# Mutations in a nanobody designed against pseudo histidine-containing phosphotransfer protein 2

The target was pseudo histidine-containing phosphotransfer protein 2 from Magnoliopsida.

Target sequence: MEYSNLRRQIIFMKKNLFDQGYLDEQFNQLEELQDESSPNFVEEVAALFFKDSSRLLTNIEQAIDKYPQDFYRLDSLVQQLKGSGSSIGALRMKNECSVFKVNCNDRNLEGCRRSLQKMKREHATLKQKLESYFQLLRQVGPRDYAVSSRK

Starting nanobody (numbered sequentially along the chain): QVQLVETGGGLVQPGGSLRLSCTASGYNFDSYAMNWVRQAPGKGLEWLSGITSSGSKTYYVDSVKGRFTISRDNAKNTLYLQMNSLQPDDTAVYFCARALPFSRNLEAFDYWGQGTQVTVSS

Predicted structure:
Amino acid sequence: MEYSNLRRQIIFMKKNLFDQGYLDEQFNQLEELQDESSPNFVEEVAALFFKDSSRLLTNIEQAIDKYPQDFYRLDSLVQQLKGSGSSIGALRMKNECSVFKVNCNDRNLEGCRRSLQKMKREHATLKQKLESYFQLLRQVGPRDYAVSSRK
Amino acid sequence: QVQLVETGGGLVQPGGSLRLSCTASGYNFDSYAMNWVRQAPGKGLEWLSGITSSGSKTYYVDSVKGRFTISRDNAKNTLYLQMNSLQPDDTAVYFCARALPFSRNLEAFDYWGQGTQVTVSS
């Protein structure tokens, strides 16, 4: 496969992630932090996000089961997830965290349960899409990047 | 279980200096970017400075460049802000905040300290 065709696939996949609302501009700012000294920085940050967010989703689920009337606890946990998602530009995740917080403010437990289910789906979907994106990026690699930048 | 605790605030005369510390616990400090934010009386939150997880890059809002220096000691799980040439309009509560990667966007900060008061007055 030509490197120019591979780069077009990467650009197209990233454009689709933005157009479909999986990512926002914060992701571009994240990519701007990556350089030759930290060639896997974005992927490493994303991996940390998914580890942290998986733990937070489990904690929210357990809190709904154990303390269904403690909406302050639920709001605090989802605020942490919203902050983490915002840091990498996880737009759909961030938006669903906002919906969850509205349901907390309204003391709408069933709304919180529905939002949690959607957050879990958006989490799994984003993880799968970013893994595909990073797999394409690995095919160009730092060495391939250097070769491409000479052309 | 993540905790950020700011210390080093206090009363100082105009032109004076203070060094703020933020001690982190409950997470792998060297995996996250850190920031300083302040809130003056009756004002909103103002991002001041940030530092990458390794400490290799530092960032400042224009109003504090040359006066404030952010640093971190990952072996001590501590973030610092050296503040020089303090003026009365630097009076505020100063917070440290964690972000996954560096970001100026306050919405991206997932954990905050309780803050330390800095007062610049004759």

All structures and outcomes described here are computed predictions, with no binding measurements behind them.

## A33S

Binder A33, in CDR1, had no consistent contact with the target. Changing it to serine gave a variant that ranked lower, so the starting sequence remained the working design. No reliable binding pose emerged, and the contacts did not explain the cost of the added hydroxyl group.

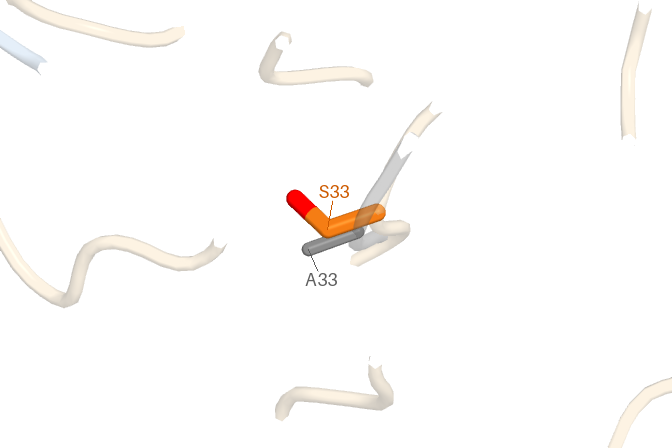
Close-up of A33S, with the old side chain gray and the new one orange; target residues, blue in close-ups, are too distant to appear here. Each close-up shows one of several predicted models, with close polar atoms joined by dashes; the text counts only contacts that most of the models share.

## A99S

The same substitution was made in CDR3 at A99, which also lacked a persistent target contact. A99S was predicted to stabilize the complex greatly and was carried forward. The serine formed no lasting contact itself, but binder D110 gained packing against target Q80, while binder L100 lost its contact with target V45. The effect may therefore have been indirect, with the small polar side chain adjusting the shape of the loop.

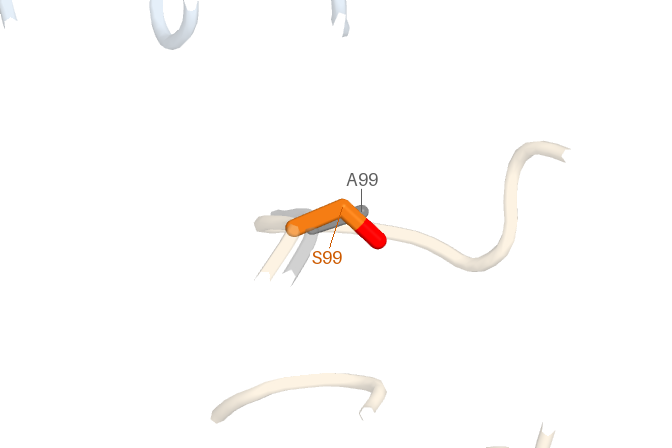
The A99S site, with no target residue near enough to be drawn.

## S31F

In CDR1, S31 only grazed target L48. With phenylalanine in its place, the modelled interaction became much weaker than in the A99S working design. The binder could not be placed with confidence; possibly a large hydrophobic ring was poorly accommodated at this edge of the interface.

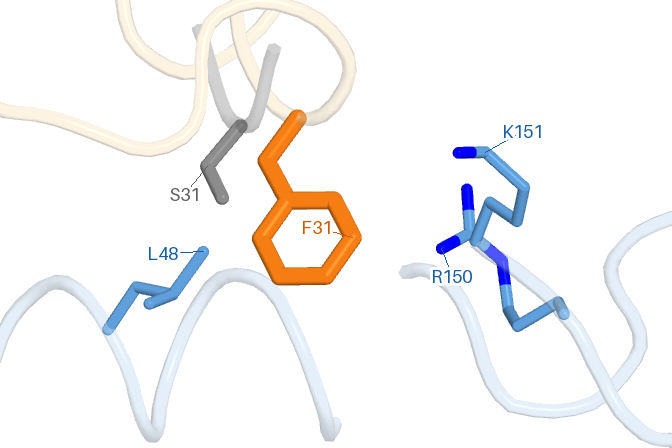
S31F beside target L48, R150 and K151.

## P101F

P101 in CDR3 rested against target L30, F41, V45 and S87, a mostly hydrophobic patch. The phenylalanine variant ranked far lower and yielded no dependable pose. Although its chemistry matched the patch, the ring may have been too large for the available space.

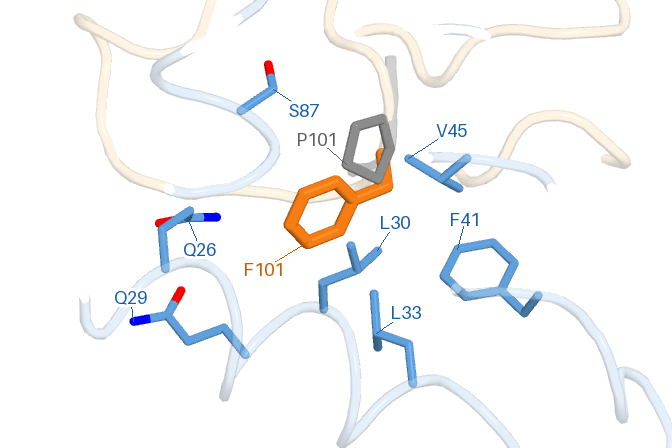
P101F among target Q26, Q29, L30, L33, F41, V45 and S87.

## R98Y

Tyrosine replaced R98, a CDR3 residue that formed a salt bridge with target D52. This mutation was predicted to destabilize the complex severely. The resulting geometry was uncertain, but a neutral tyrosine cannot supply the arginine's positive charge, so loss of the ion pair was a likely cause.

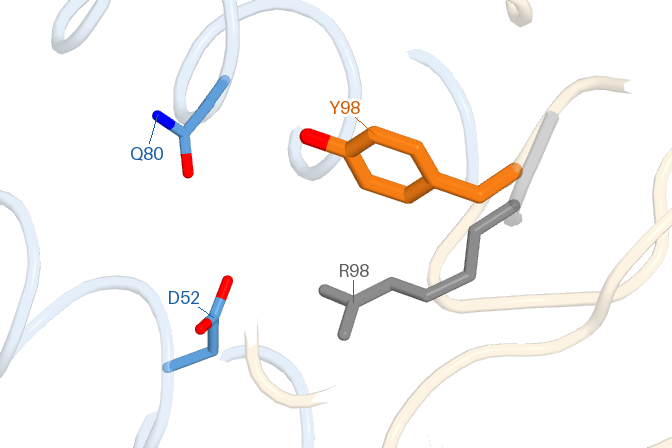
R98Y with target D52 and Q80.

## S31V

S31, in marginal contact with target L48, was next changed to valine. The variant underperformed by a wide margin in silico, and its binding mode was unresolved. Because valine is much smaller than phenylalanine, bulk alone seemed an insufficient explanation for the two results. Loss of polarity at this CDR1 position was a plausible common factor.

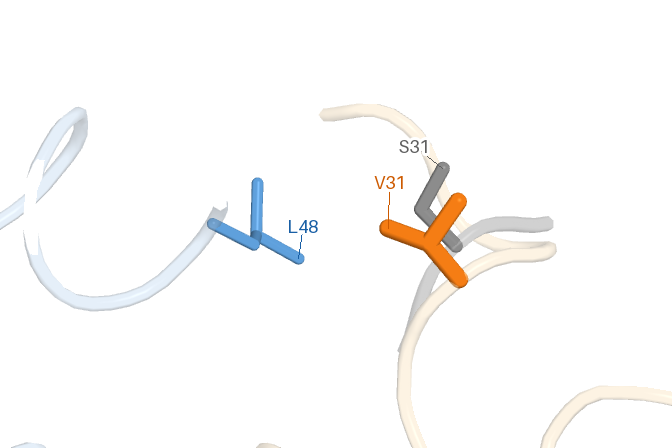
S31V next to target L48.

## P101A

Alanine was substituted for P101, removing the ring that lay against target L30, F41, V45 and S87. The modelled interaction got stronger, and A99S+P101A became the working design. A101 retained the contacts with target F41 and V45 but gave up the others. Target S87 now packed against binder L100 and formed a hydrogen bond with the backbone of binder A108. A smaller, less constrained residue may have let CDR3 settle more favorably onto the target.

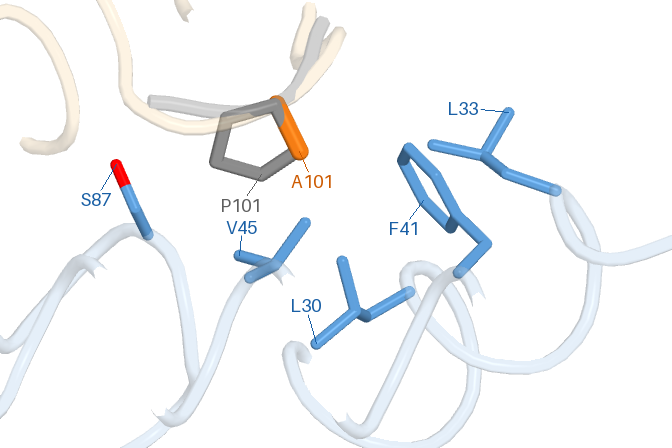
P101A with target L30, L33, F41, V45 and S87.

## L100A

In the new working design, CDR3 residue L100 nestled against target L48, F49, S84 and S87. Shortening it to alanine produced a far lower ranking. No trustworthy pose was obtained, consistent with the leucine serving as a hydrophobic anchor whose space a methyl group could not fill.

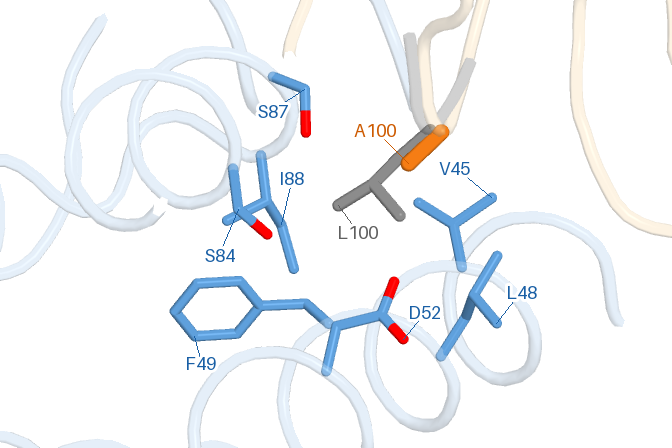
L100A surrounded by target V45, L48, F49, D52, S84, S87 and I88.

## E107L

E107 in CDR3 made only glancing contact with target K82, G83, S86 and K94. Leucine here was predicted to be strongly destabilizing and left the binder's placement in doubt. The glutamate may have complemented the nearby target lysines, since opposite charges attract even without close packing.

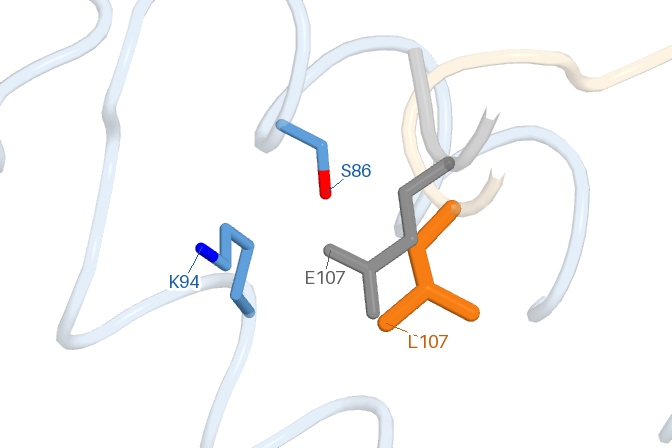
E107L near target S86 and K94.

## S31D

Aspartate introduced a negative charge at CDR1 position 31, where serine had brushed target L48. The variant ranked about level with the working design and was not adopted. D31 packed against L48 without any clear predicted gain. Alongside the phenylalanine and valine results, this suggested that the position tolerated small polar side chains better than hydrophobic ones.

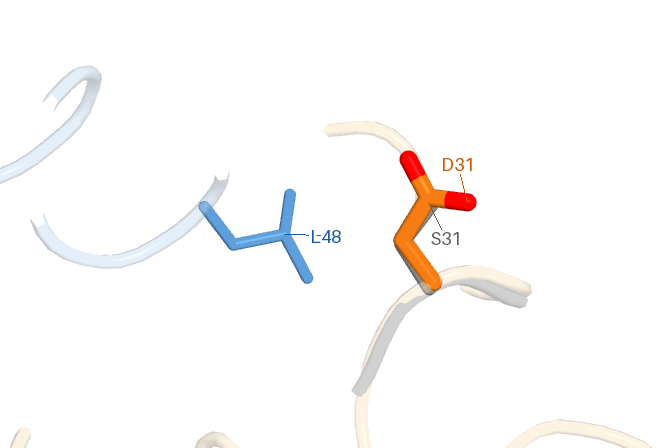
S31D alongside target L48.

## Y59W

Y59 in CDR2, just within reach of target L33, was enlarged to tryptophan. This variant underperformed the working design in silico. W59 did pack against L33, but binder F102 lost its own contact with that leucine. The larger ring may thus have displaced a more useful interaction.

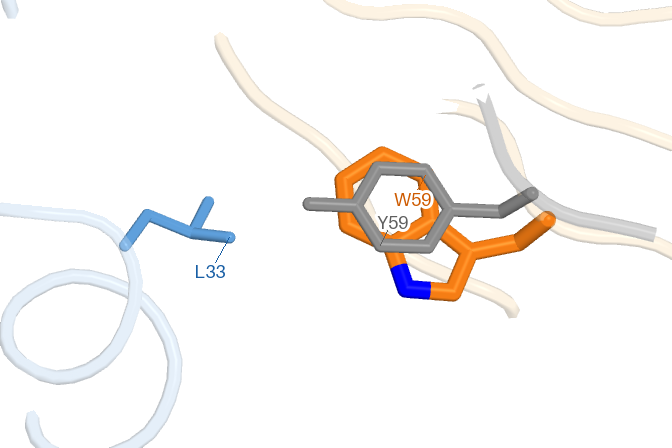
Y59W and target L33.

## A101I

Isoleucine replaced the CDR3 alanine that contacted target F41 and V45. The modelled interaction got weaker, and A101 was retained. I101 reached target L30, L33 and S87 as well as F41 and V45, yet binder F102 lost contact with target L33, and binder D110 with target G83. Extra bulk at position 101 probably disturbed the rest of the loop, a reading that also fitted the phenylalanine and alanine variants.

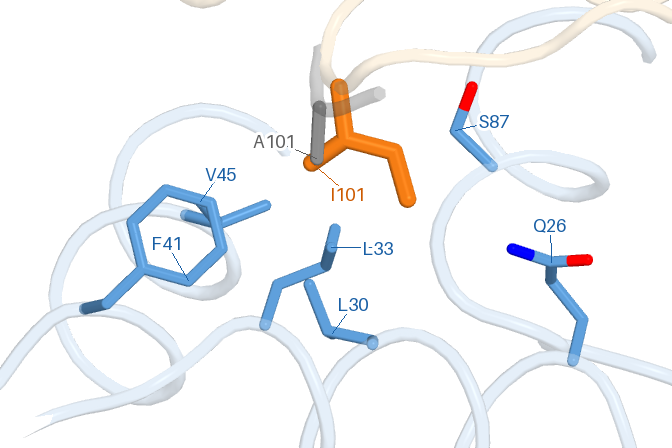
A101I amid target Q26, L30, L33, F41, V45 and S87.

## F102L

The ring of F102 in CDR3 lay against target L33. Exchanging it for leucine was predicted to destabilize the complex substantially. L102 still touched L33, and binder K57 gained a hydrogen bond to that residue's backbone, while binder D110 no longer sat close to the like charge of target D52. However, binder A101 lost its packing against target F41. The aromatic ring may have helped seat the neighboring part of the loop in a way that leucine could not.

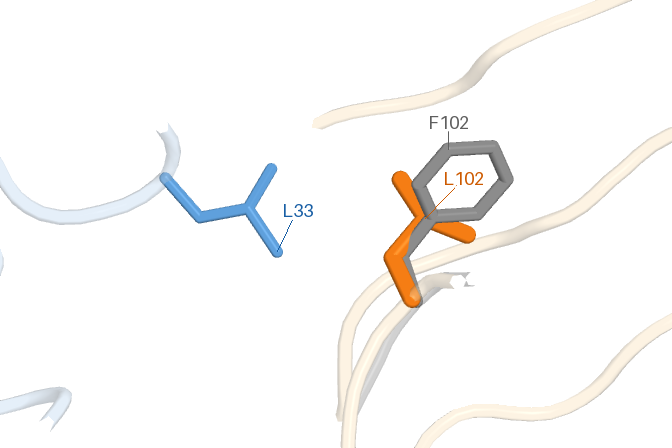
F102L beside target L33.

## D110K

D110 in CDR3 packed against target Q80 and G83 and lay near target D52, another negative charge. Reversing the binder's charge with lysine gave a variant that ranked far lower. With no well-defined pose, the cause remained uncertain. Any relief of repulsion may have been outweighed by the difficulty of fitting a longer side chain against the target helix.

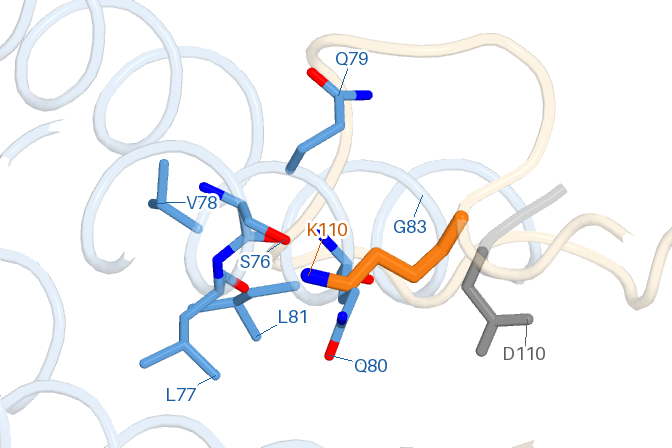
D110K overlaid on the working design's pose, with target S76 through L81 and G83.

## Y32R

Arginine was introduced in CDR1 at Y32, which leaned on target L48 and hydrogen-bonded to target D52. The modelled interaction weakened sharply. R32 kept the L48 contact and formed a salt bridge with D52, but binder R98 lost its own bridge to that aspartate. Binder L100 exchanged target S84 for V45, and binder A101 lost target F41. Binder K57 gained a hydrogen bond to the backbone of target L33, and binder Y59 packed against the same leucine. The new arginine appeared to compete with R98 and shift the interface, at a cost that the added contacts did not recover.

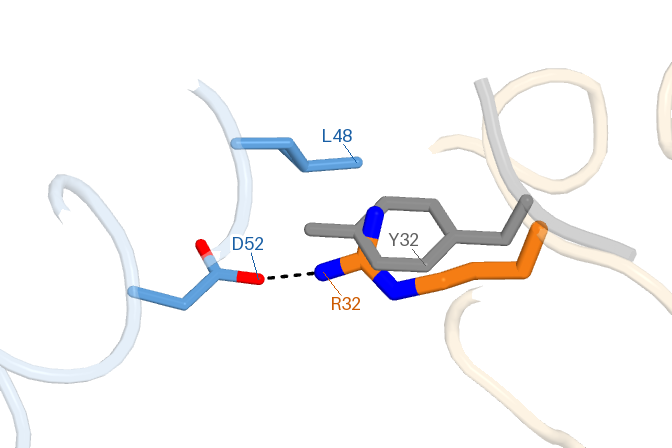
Y32R with target L48 and D52.

## N105Y

N105 in CDR3 lightly touched target Q26. Its tyrosine variant ranked below the working design. Y105 made similarly slight contact with Q26, so the contacts offered no explanation for the decline.

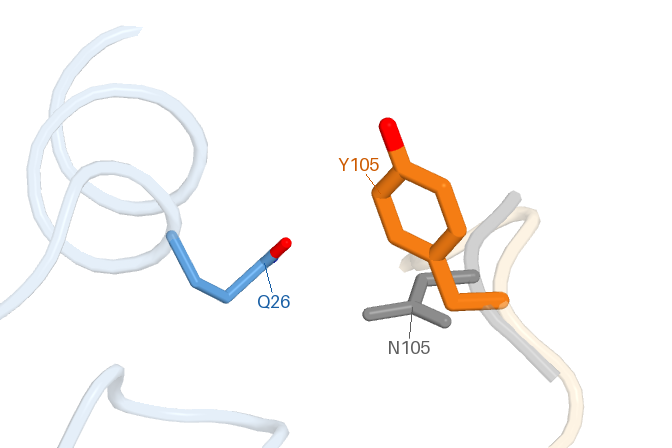
N105Y near target Q26.

## S99R

S99 in CDR3, which only skimmed target S87, was changed to arginine. The variant underperformed heavily in silico, and serine was kept. No convincing pose was found. Taken with A99S, the result suggested that this part of the loop had room for a hydroxyl group but not for a long, charged side chain.

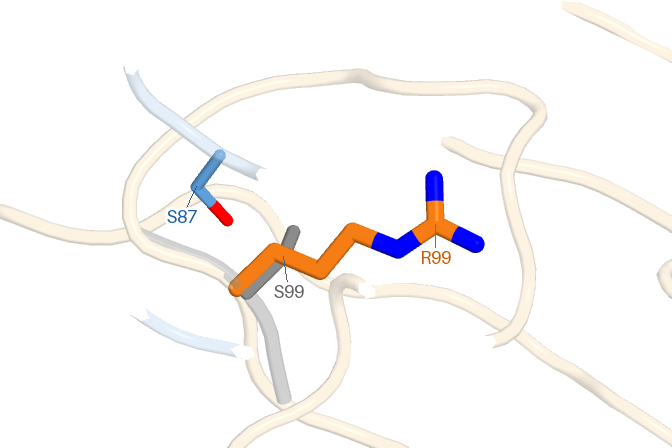
S99R next to target S87.

## A99S+P101A

The best design overall carried A99S+P101A. It ranked far higher than the starting nanobody, and its interface was predicted with moderate confidence.

Final sequence: QVQLVETGGGLVQPGGSLRLSCTASGYNFDSYAMNWVRQAPGKGLEWLSGITSSGSKTYYVDSVKGRFTISRDNAKNTLYLQMNSLQPDDTAVYFCARSLAFSRNLEAFDYWGQGTQVTVSS

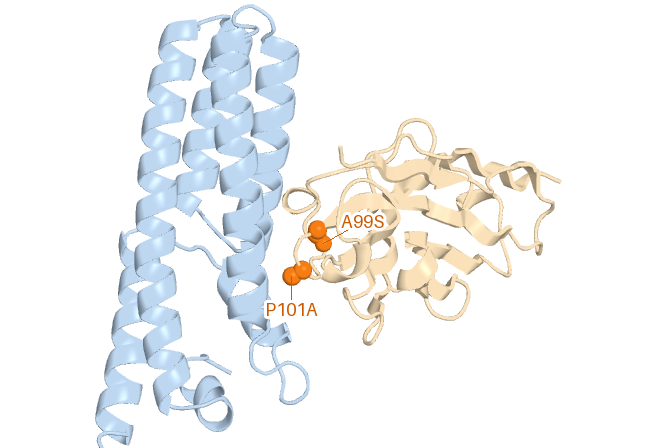
The whole final complex, with the target pale blue, the binder pale orange and the side chains changed by A99S+P101A shown as orange spheres.

## What the predictions favored

The predictions favored an interface carried mainly by CDR3. Its hydrophobic center used leucine at binder position 100 against target L48, F49, S84 and S87, a small alanine at 101 against target F41 and V45, and an aromatic phenylalanine at 102 against target L33. Serine was the best residue tried at binder position 99, probably through its effect on the loop.

Around this center, binder Y32 and R98 engaged target D52 through a hydrogen bond and a salt bridge, respectively. Acidic residues at binder positions 107 and 110 were preferred to the replacements tried, and position 31 accepted serine or aspartate. Further modelled contacts, not probed by mutation, linked binder K57 to target D35, binder S103 to target Q26, binder A108 to target S86 and S87, and binder Y111 to target Q80.

On the binder, the predictions argued against bulk at 99 or 101, trimming L100 or F102, hydrophobic residues at 31 or 107, and a second arginine competing for target D52. A33S, Y59W and N105Y were also disfavored. Overall, they favored small changes that appeared to help CDR3 settle over larger side chains that gained contacts at their neighbors' expense.